# Fitting a minibinder around a loop tyrosine

A tyrosine sits in a surface loop of the DUF4145 domain-containing protein from Mycobacterium palustre, between an isoleucine and another tyrosine. That loop and the helices nearby form the site for a 64-residue helical minibinder.

Target sequence: MGLRDELSKHEDFEAQREAERIENVRKVEELIAEFVQLAKERGIPPTDSYNGFTGWIVEPKELDRLGISVHGDTKAHDYTGWSPISAAEILDKIYYVHTLERALTWRLSRS

Starting binder: SLASLLALLLELPGLSPSEKYYLFKQQYREEFGEEASNEEIEKAFDQVFDQAEAEEEAEREAAQ

Backbone model:
Amino acid sequence: MGLRDELSKHEDFEAQREAERIENVRKVEELIAEFVQLAKERGIPPTDSYNGFTGWIVEPKELDRLGISVHGDTKAHDYTGWSPISAAEILDKIYYVHTLERALTWRLSRS
Amino acid sequence: SLASLLALLLELPGLSPSEKYYLFKQQYREEFGEEASNEEIEKAFDQVFDQAEAEEEAEREAAQ
């Protein structure tokens, strides 16, 4: 068991971790698109925010508020108001993808 | 225990939620097998996390 073998194991671990991250970003993107489609199909009215945001507000456990526009754009609330947030940034702020899915499901069922 | 690990992870500064979960997943597979499914680990995480929140709330009430 030598240095070459340990380096190879480390590189495989990092590659697997990166591949998992890429797939999870894609899953977040899919969930957001499906949410918008389902919200429209169910006739769940979007709301306007103070900054002219037209969409739905969702509260995942790990995020204060996540805004999803009628066009699928995502925004997060912070101290200065609403700012754009990418799927990758959303993934970094939640523990795992299914926690977002549960929050989206809850939002769809409350209307 | 997994509950003690999660409590420690939640107190660590500089780790994102996803990094904390990744470390929890690593430890879970070390203890219960590398073949543990993501679904199994997510359920375990939720149970431990919800229990930790319930214990924290009970401690807050007892302190009043």

The loop tyrosine is the target's Tyr95, and the binder's Leu10, Pro17, Tyr21, Phe45 and Phe49 begin gathered around it. All structures and binding effects here come from calculation, not experiment. Each trial makes replacements in the baseline, the best design so far, and is compared with it.

## The loop and the helix beside it

What happens with S18W and F49Q? The binder's Ser18 forms a backbone hydrogen bond with the target's Ile94, while Phe49 rests on the target's Lys61 and Tyr95.

Prediction: a large gain, and this becomes the baseline. Trp18 keeps the backbone bond and spreads over the target's Arg17, Glu20, Arg21 and Leu91. Gln49 hydrogen-bonds to the target's Lys61, and the binder's Glu42 to its His98. The broad indole ring probably buries surface that serine cannot reach, though the replacements share the credit.

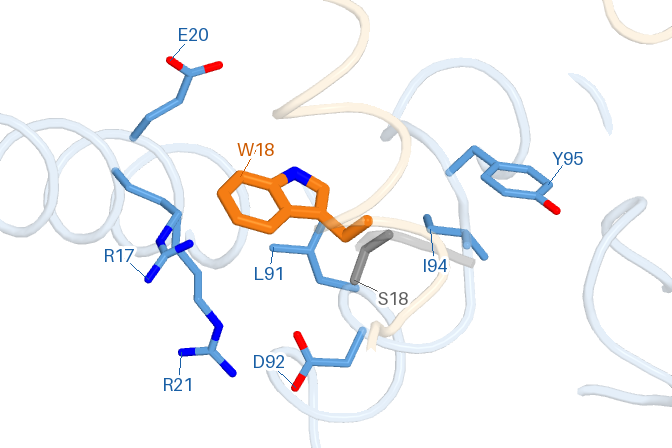
S18W beside the target's Arg17, Glu20, Arg21 and Leu91, with the old side chain gray, the new one orange and target residues blue. Here and below, any dashes link polar atoms that lie close in one sampled model; the text counts only contacts that most of the models share.

How do P17L and Q26E fare? The binder's Pro17 lies against the target's Lys93, Ile94 and Tyr95, and Gln26 against its Phe13.

Prediction: binding is stronger, and both replacements are kept. Leu17 adds contact with the target's Glu62 and a backbone hydrogen bond to its Asp92, which also bonds to the binder's Ser16. Glu26 stays on the target's Phe13.

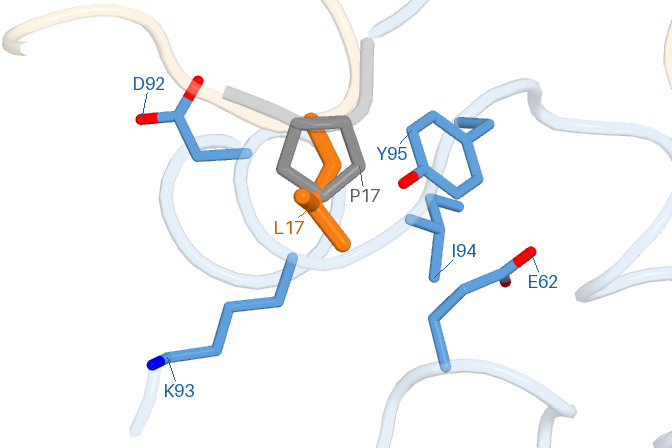
P17L with the target's Glu62 and Asp92 through Tyr95.

What does L17P do alone? The binder's Leu17 touches the target's Glu62 and loop residues Lys93 through Tyr95, and bonds to the Asp92 backbone.

Prediction: binding is weaker, so leucine stays. The Glu62 contact disappears, as do the bonds from binder positions 16 and 17 to Asp92. Proline has no backbone NH to donate, which likely explains part of the loss.

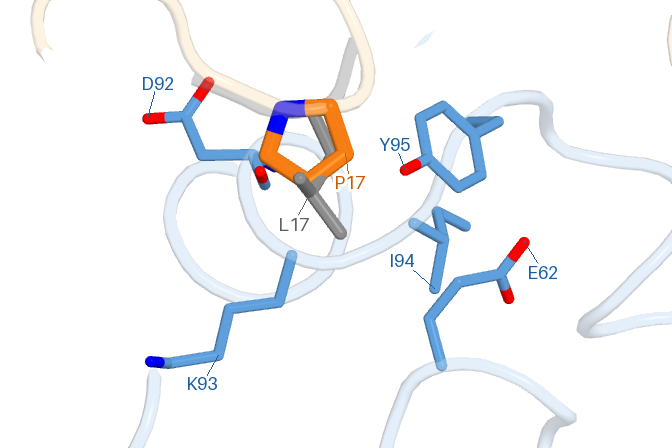
L17P with the target's Glu62 and Asp92 through Tyr95.

What about Y22E? The binder's Tyr22 lies across the target's Phe13, Arg17 and Glu20.

Prediction: very harmful, and the baseline stands. The binder no longer has a reliable placement. Glutamate probably fails to replace the ring's packing, and it brings negative charge near the target's Glu20.

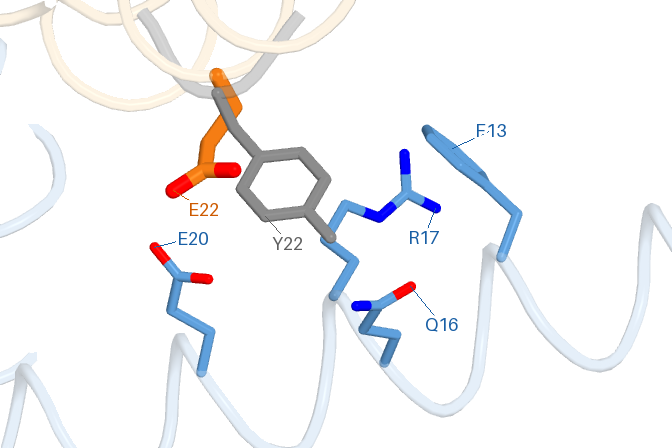
Y22E laid onto the earlier pose, near the target's Phe13, Arg17 and Glu20.

## Around Tyr95 and Tyr96

What follows from L17F with E42D? The binder's Leu17 nestles between the target's Glu62 and the loop, while Glu42 touches the target's Tyr96 and hydrogen-bonds to its His98.

Prediction: a large loss, so neither is kept. The complex becomes uncertain. Phenylalanine may crowd the loop, or the shorter aspartate may fall short of His98.

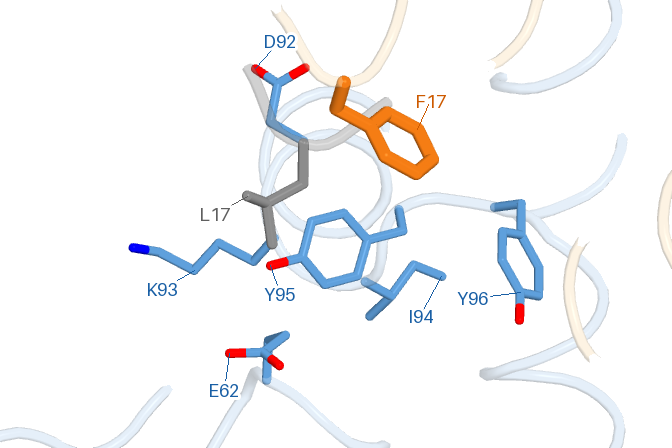
L17F near the target's Glu62 and Asp92 through Tyr96.

How does the site respond to Y21S and F45Y? The binder's Tyr21 contacts the target's Tyr95 and Tyr96, and Phe45 also leans on Tyr95.

Prediction: binding is sharply reduced, with no dependable arrangement, and the pair is dropped. Serine removes an aromatic surface, while the new tyrosine adds a hydroxyl that may be costly to bury. Either could be responsible.

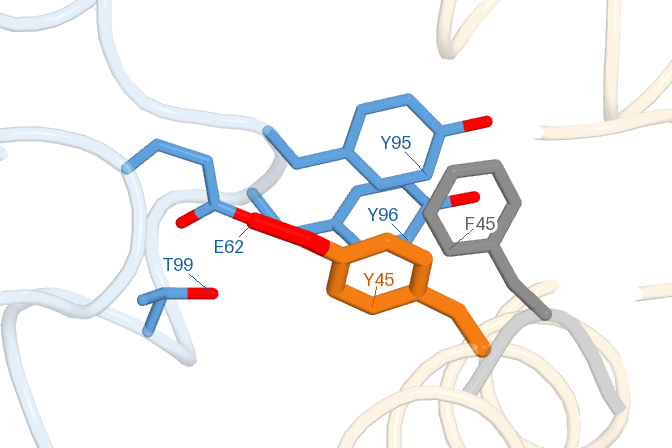
F45Y near the target's Glu62, Tyr95, Tyr96 and Thr99.

## Phe13 and Asp92

Does L23F change anything? The binder's Leu23 touches the target's Phe13.

Prediction: binding is essentially unchanged, and the baseline keeps leucine. Phe23 retains that contact and also reaches the target's Arg17. The position appears to have room for a ring, but extra contact need not bring a benefit.

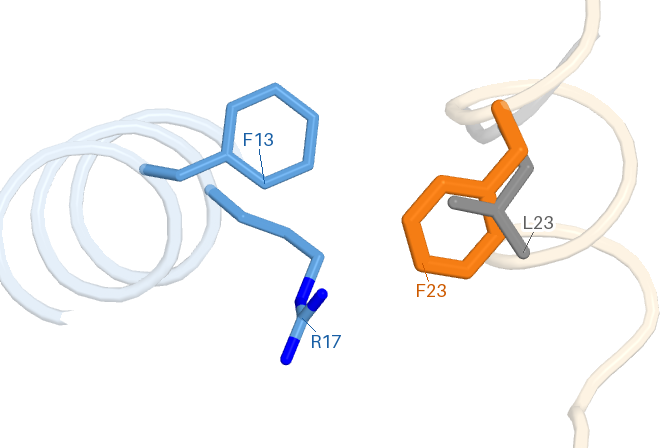
L23F beside the target's Phe13 and Arg17.

What is the effect of S16D? The binder's Ser16, in the loop before its second helix, sits against the target's Asp92 and hydrogen-bonds to it.

Prediction: binding is much weaker, and serine remains. No convincing pose emerges. The likely cause is that a hydrogen-bond donor gives way to a negative charge right beside another.

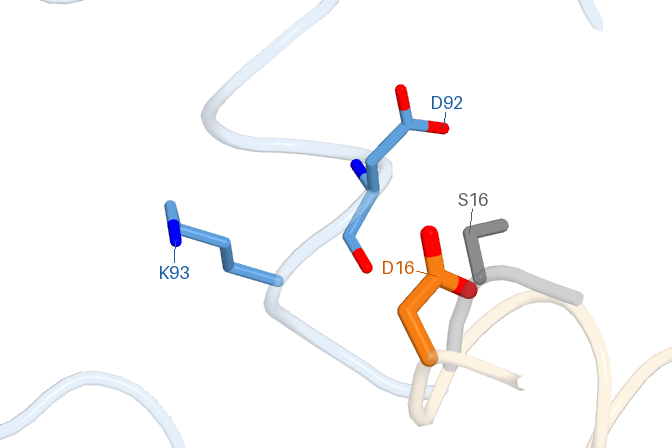
S16D laid onto the earlier pose, beside the target's Asp92 and Lys93.

## Both sides of the target loop

What do W18K and Q49L bring? The binder's Trp18 covers the target's Arg17, Glu20, Arg21 and Leu91 and bonds to its Ile94 backbone. In this baseline, Gln49 rests on the target's Tyr95.

Prediction: a heavy loss, and both are discarded. The binder's position is unresolved. Lysine lacks the flat ring and puts positive charge near the target's arginines, a plausible cause that this pair alone cannot establish.

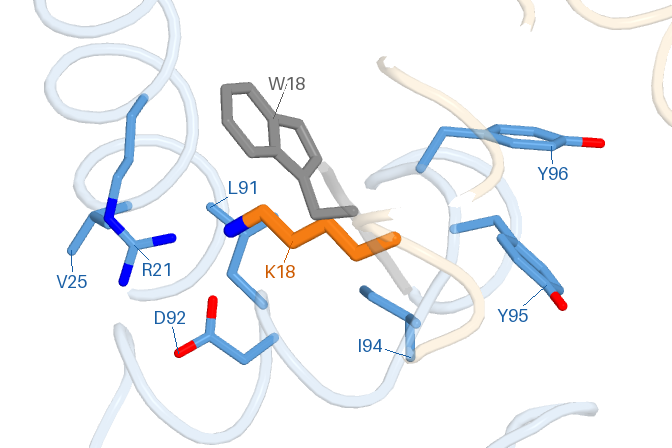
W18K laid onto the earlier pose, near the target's Arg21, Leu91 and Ile94.

How about L17Y with Q49A? The binder's Leu17 and Gln49 both touch the target's Tyr95, with Leu17 also meeting Glu62 and Asp92 through Ile94.

Prediction: strongly harmful, leaving the baseline as it is. The model cannot place the binder with confidence. Tyrosine may be too bulky for the leucine's space, and alanine offers little to pack with.

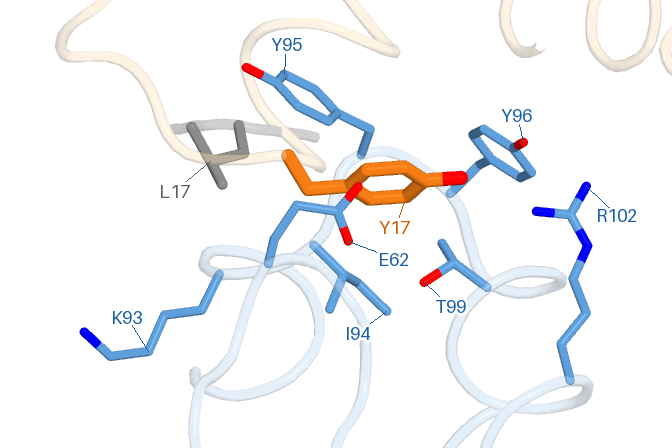
L17Y laid onto the earlier pose, near the target's Glu62 and Lys93 through Tyr96.

What happens when L17F comes with D50L? The binder's Leu17 fits against the target's Glu62 and the loop, whereas Asp50 only grazes the target's Lys61.

Prediction: binding is greatly reduced, and the pair is set aside. The docking is again unreliable. Since Asp50 makes so little contact, suspicion falls on the ring at position 17, although it is not tested alone.

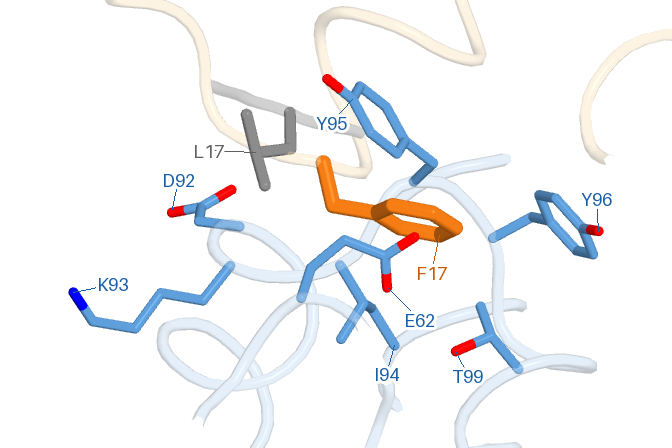
L17F laid onto the earlier pose, near the target's Glu62 and Asp92 through Tyr96.

## The binder's second helix and its approach

What comes of Y21F and Y22H? The binder's Tyr21 meets the target's Tyr95 and Tyr96, while Tyr22 covers its Phe13, Arg17 and Glu20.

Prediction: binding is far weaker, so both tyrosines stay. No trustworthy complex results, even though both positions remain aromatic. The missing hydroxyl at 21 or the smaller, more polar ring at 22 could matter.

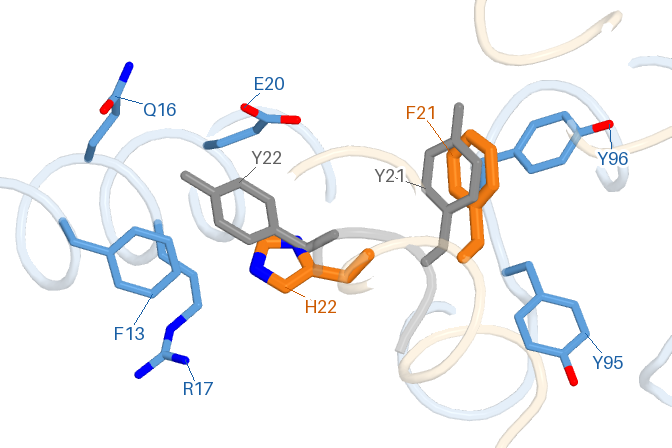
Y21F and Y22H laid onto the earlier pose, near the target's Phe13, Arg17, Glu20, Tyr95 and Tyr96.

And S16N with Y22I? The binder's Ser16 bonds to the target's Asp92, and Tyr22 lies on its Phe13, Arg17 and Glu20.

Prediction: another large loss, and neither carries forward. The pose is left in doubt. Asparagine may not match serine's compact bonding geometry, and branched isoleucine may substitute poorly for a flat ring.

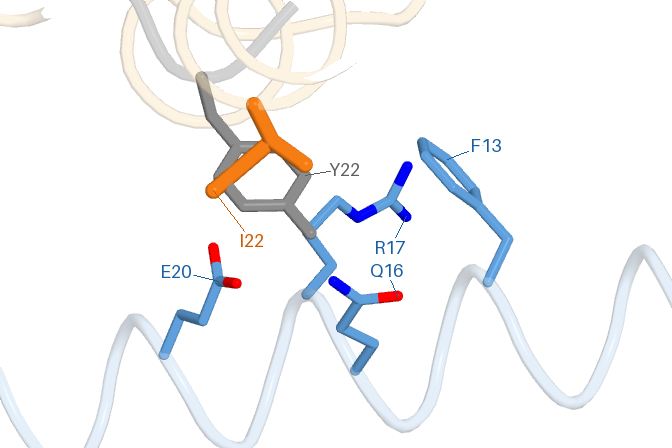
Y22I near the target's Phe13, Gln16, Arg17 and Glu20.

## The third helix and the polar rim

What does V48A do? The binder's Val48 has no consistent contact with the target.

Prediction: binding is improved, and this is the new baseline. Ala48 makes no steady contact either, but neighboring Gln49 now hydrogen-bonds to the target's Lys61 and Glu62. Alanine favors helices more than valine does and may let this helix settle differently; direct contacts do not explain the gain.

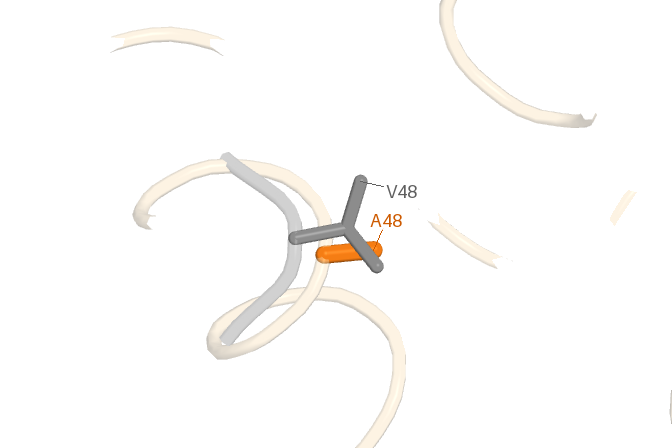
V48A, with no target residue close enough to be drawn.

How do K25N and D46W play out? The binder's Lys25 forms a salt bridge with the target's Glu20. Asp46 forms one with the target's Arg102 and hydrogen-bonds to its Tyr96.

Prediction: very harmful, and both are rejected. The binder finds no well-defined position. Neutral side chains cannot keep those salt bridges, and tryptophan may add crowding, but the effects cannot be separated.

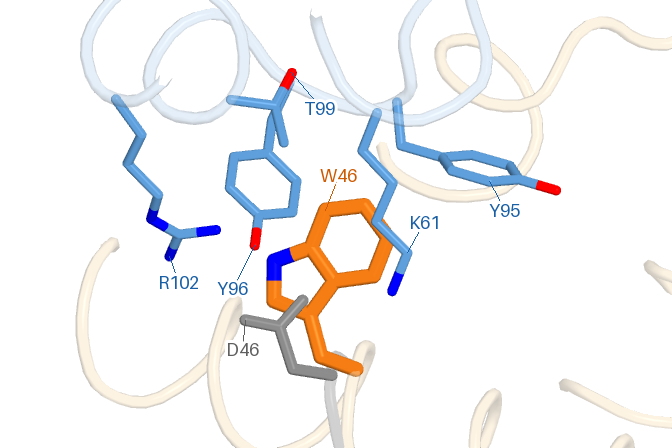
D46W laid onto the earlier pose, near the target's Tyr96, Thr99 and Arg102.

## The aromatic contacts and their neighbors

What results from L10M and Y22D? The binder's Leu10 touches the target's Tyr95. Tyr22 covers the target's Phe13, Arg17 and Glu20, and now also hydrogen-bonds to the Arg17 backbone.

Prediction: binding falls steeply, and the baseline holds. The arrangement cannot be pinned down. Aspartate probably repeats glutamate's trouble at position 22, so little can be concluded about methionine.

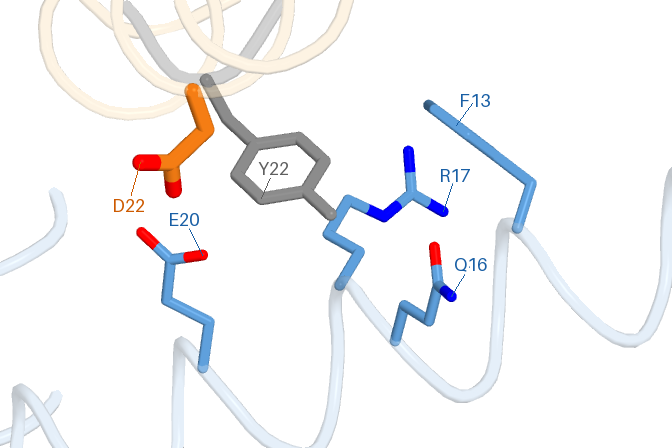
Y22D laid onto the earlier pose, near the target's Phe13, Arg17 and Glu20.

What about Y21R and D46N? The binder's Tyr21 presses on the target's Tyr95 and Tyr96, while Asp46 engages its Tyr96 and Arg102.

Prediction: a severe loss, so neither is adopted. There is no credible pose to inspect. Arginine may pack poorly on the tyrosines, and asparagine gives up the charge that complements Arg102.

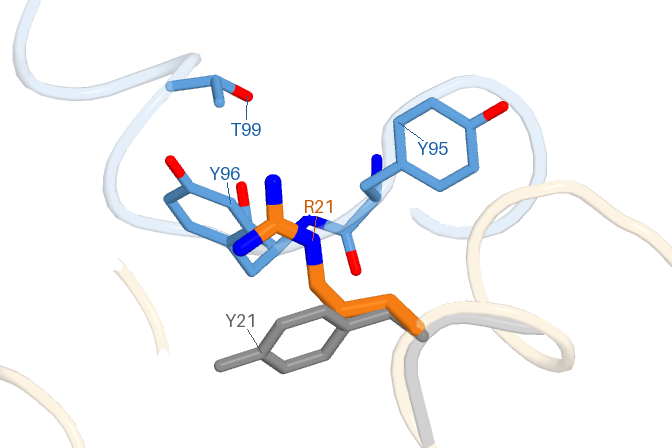
Y21R laid onto the earlier pose, near the target's Tyr95, Tyr96 and Thr99.

How does L17F combine with Y21H? The binder's Leu17 and Tyr21 both flank the target's Tyr95, with Leu17 extending to its Glu62 and Tyr21 to its Tyr96.

Prediction: binding is much reduced, and the baseline is retained. The placement is uncertain. More bulk at 17 and a smaller, polar ring at 21 may each disturb the fit around Tyr95.

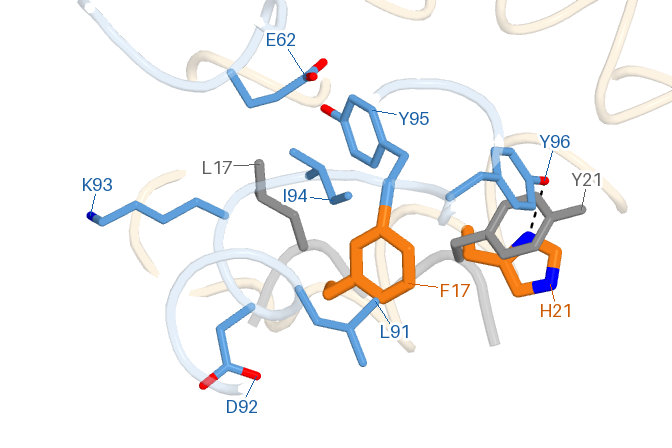
L17F and Y21H near the target's Glu62 and Leu91 through Tyr96.

What does Q49L do by itself? The binder's Gln49 hydrogen-bonds to the target's Lys61 and Glu62.

Prediction: harmless, but with no clear gain, so glutamine stays. Leu49 trades those bonds for packing on the target's Tyr95, apparently an even exchange. This points to W18K as the main problem in the earlier pair, though the baseline has since changed.

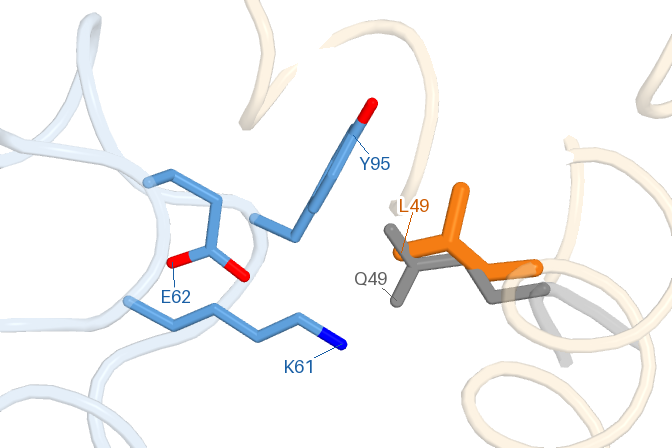
Q49L beside the target's Lys61, Glu62 and Tyr95.

## What this target wants

The best design carries P17L, S18W, Q26E, V48A and F49Q. Its predicted binding is much stronger than that of the start, and its interface is modelled with confidence.

Final binder: SLASLLALLLELPGLSLWEKYYLFKEQYREEFGEEASNEEIEKAFDQAQDQAEAEEEAEREAAQ

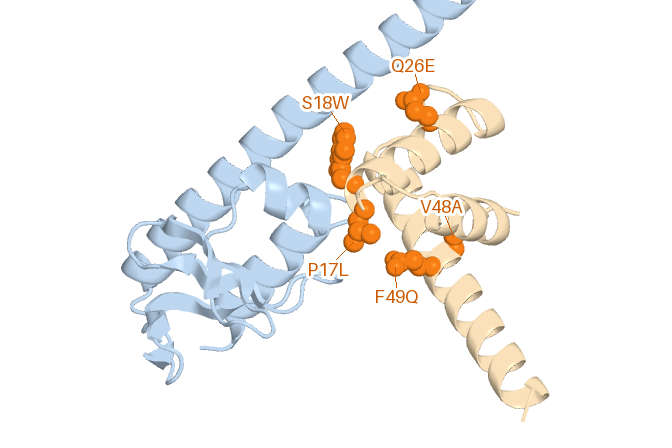
The final complex, with the target pale blue, the binder pale orange and side chains that differ from the start as orange spheres.

The predictions favor enclosing the target's Tyr95 with the binder's Leu10, Leu17, Tyr21 and Phe45. Beside these, a small hydrogen-bond donor at 16 and a free backbone NH at 17 suit the target's Asp92. Broad rings, Trp18 and Tyr22, suit the target helix bearing Phe13, Arg17, Glu20 and Arg21.

At the rim, the favored design pairs the binder's Lys25 with the target's Glu20, Asp46 with Arg102, and Glu42 with His98, though these are changed only in combination. Alanine is preferred to valine at binder position 48, while 23 accepts leucine or phenylalanine and 49 accepts glutamine or leucine.

The predictions argue most directly against aspartate at 16, proline at 17 and glutamate at 22. Paired replacements also caution against aromatic rings at 17, lysine at 18, giving up either binder tyrosine at 21 or 22, and removing the salt bridges.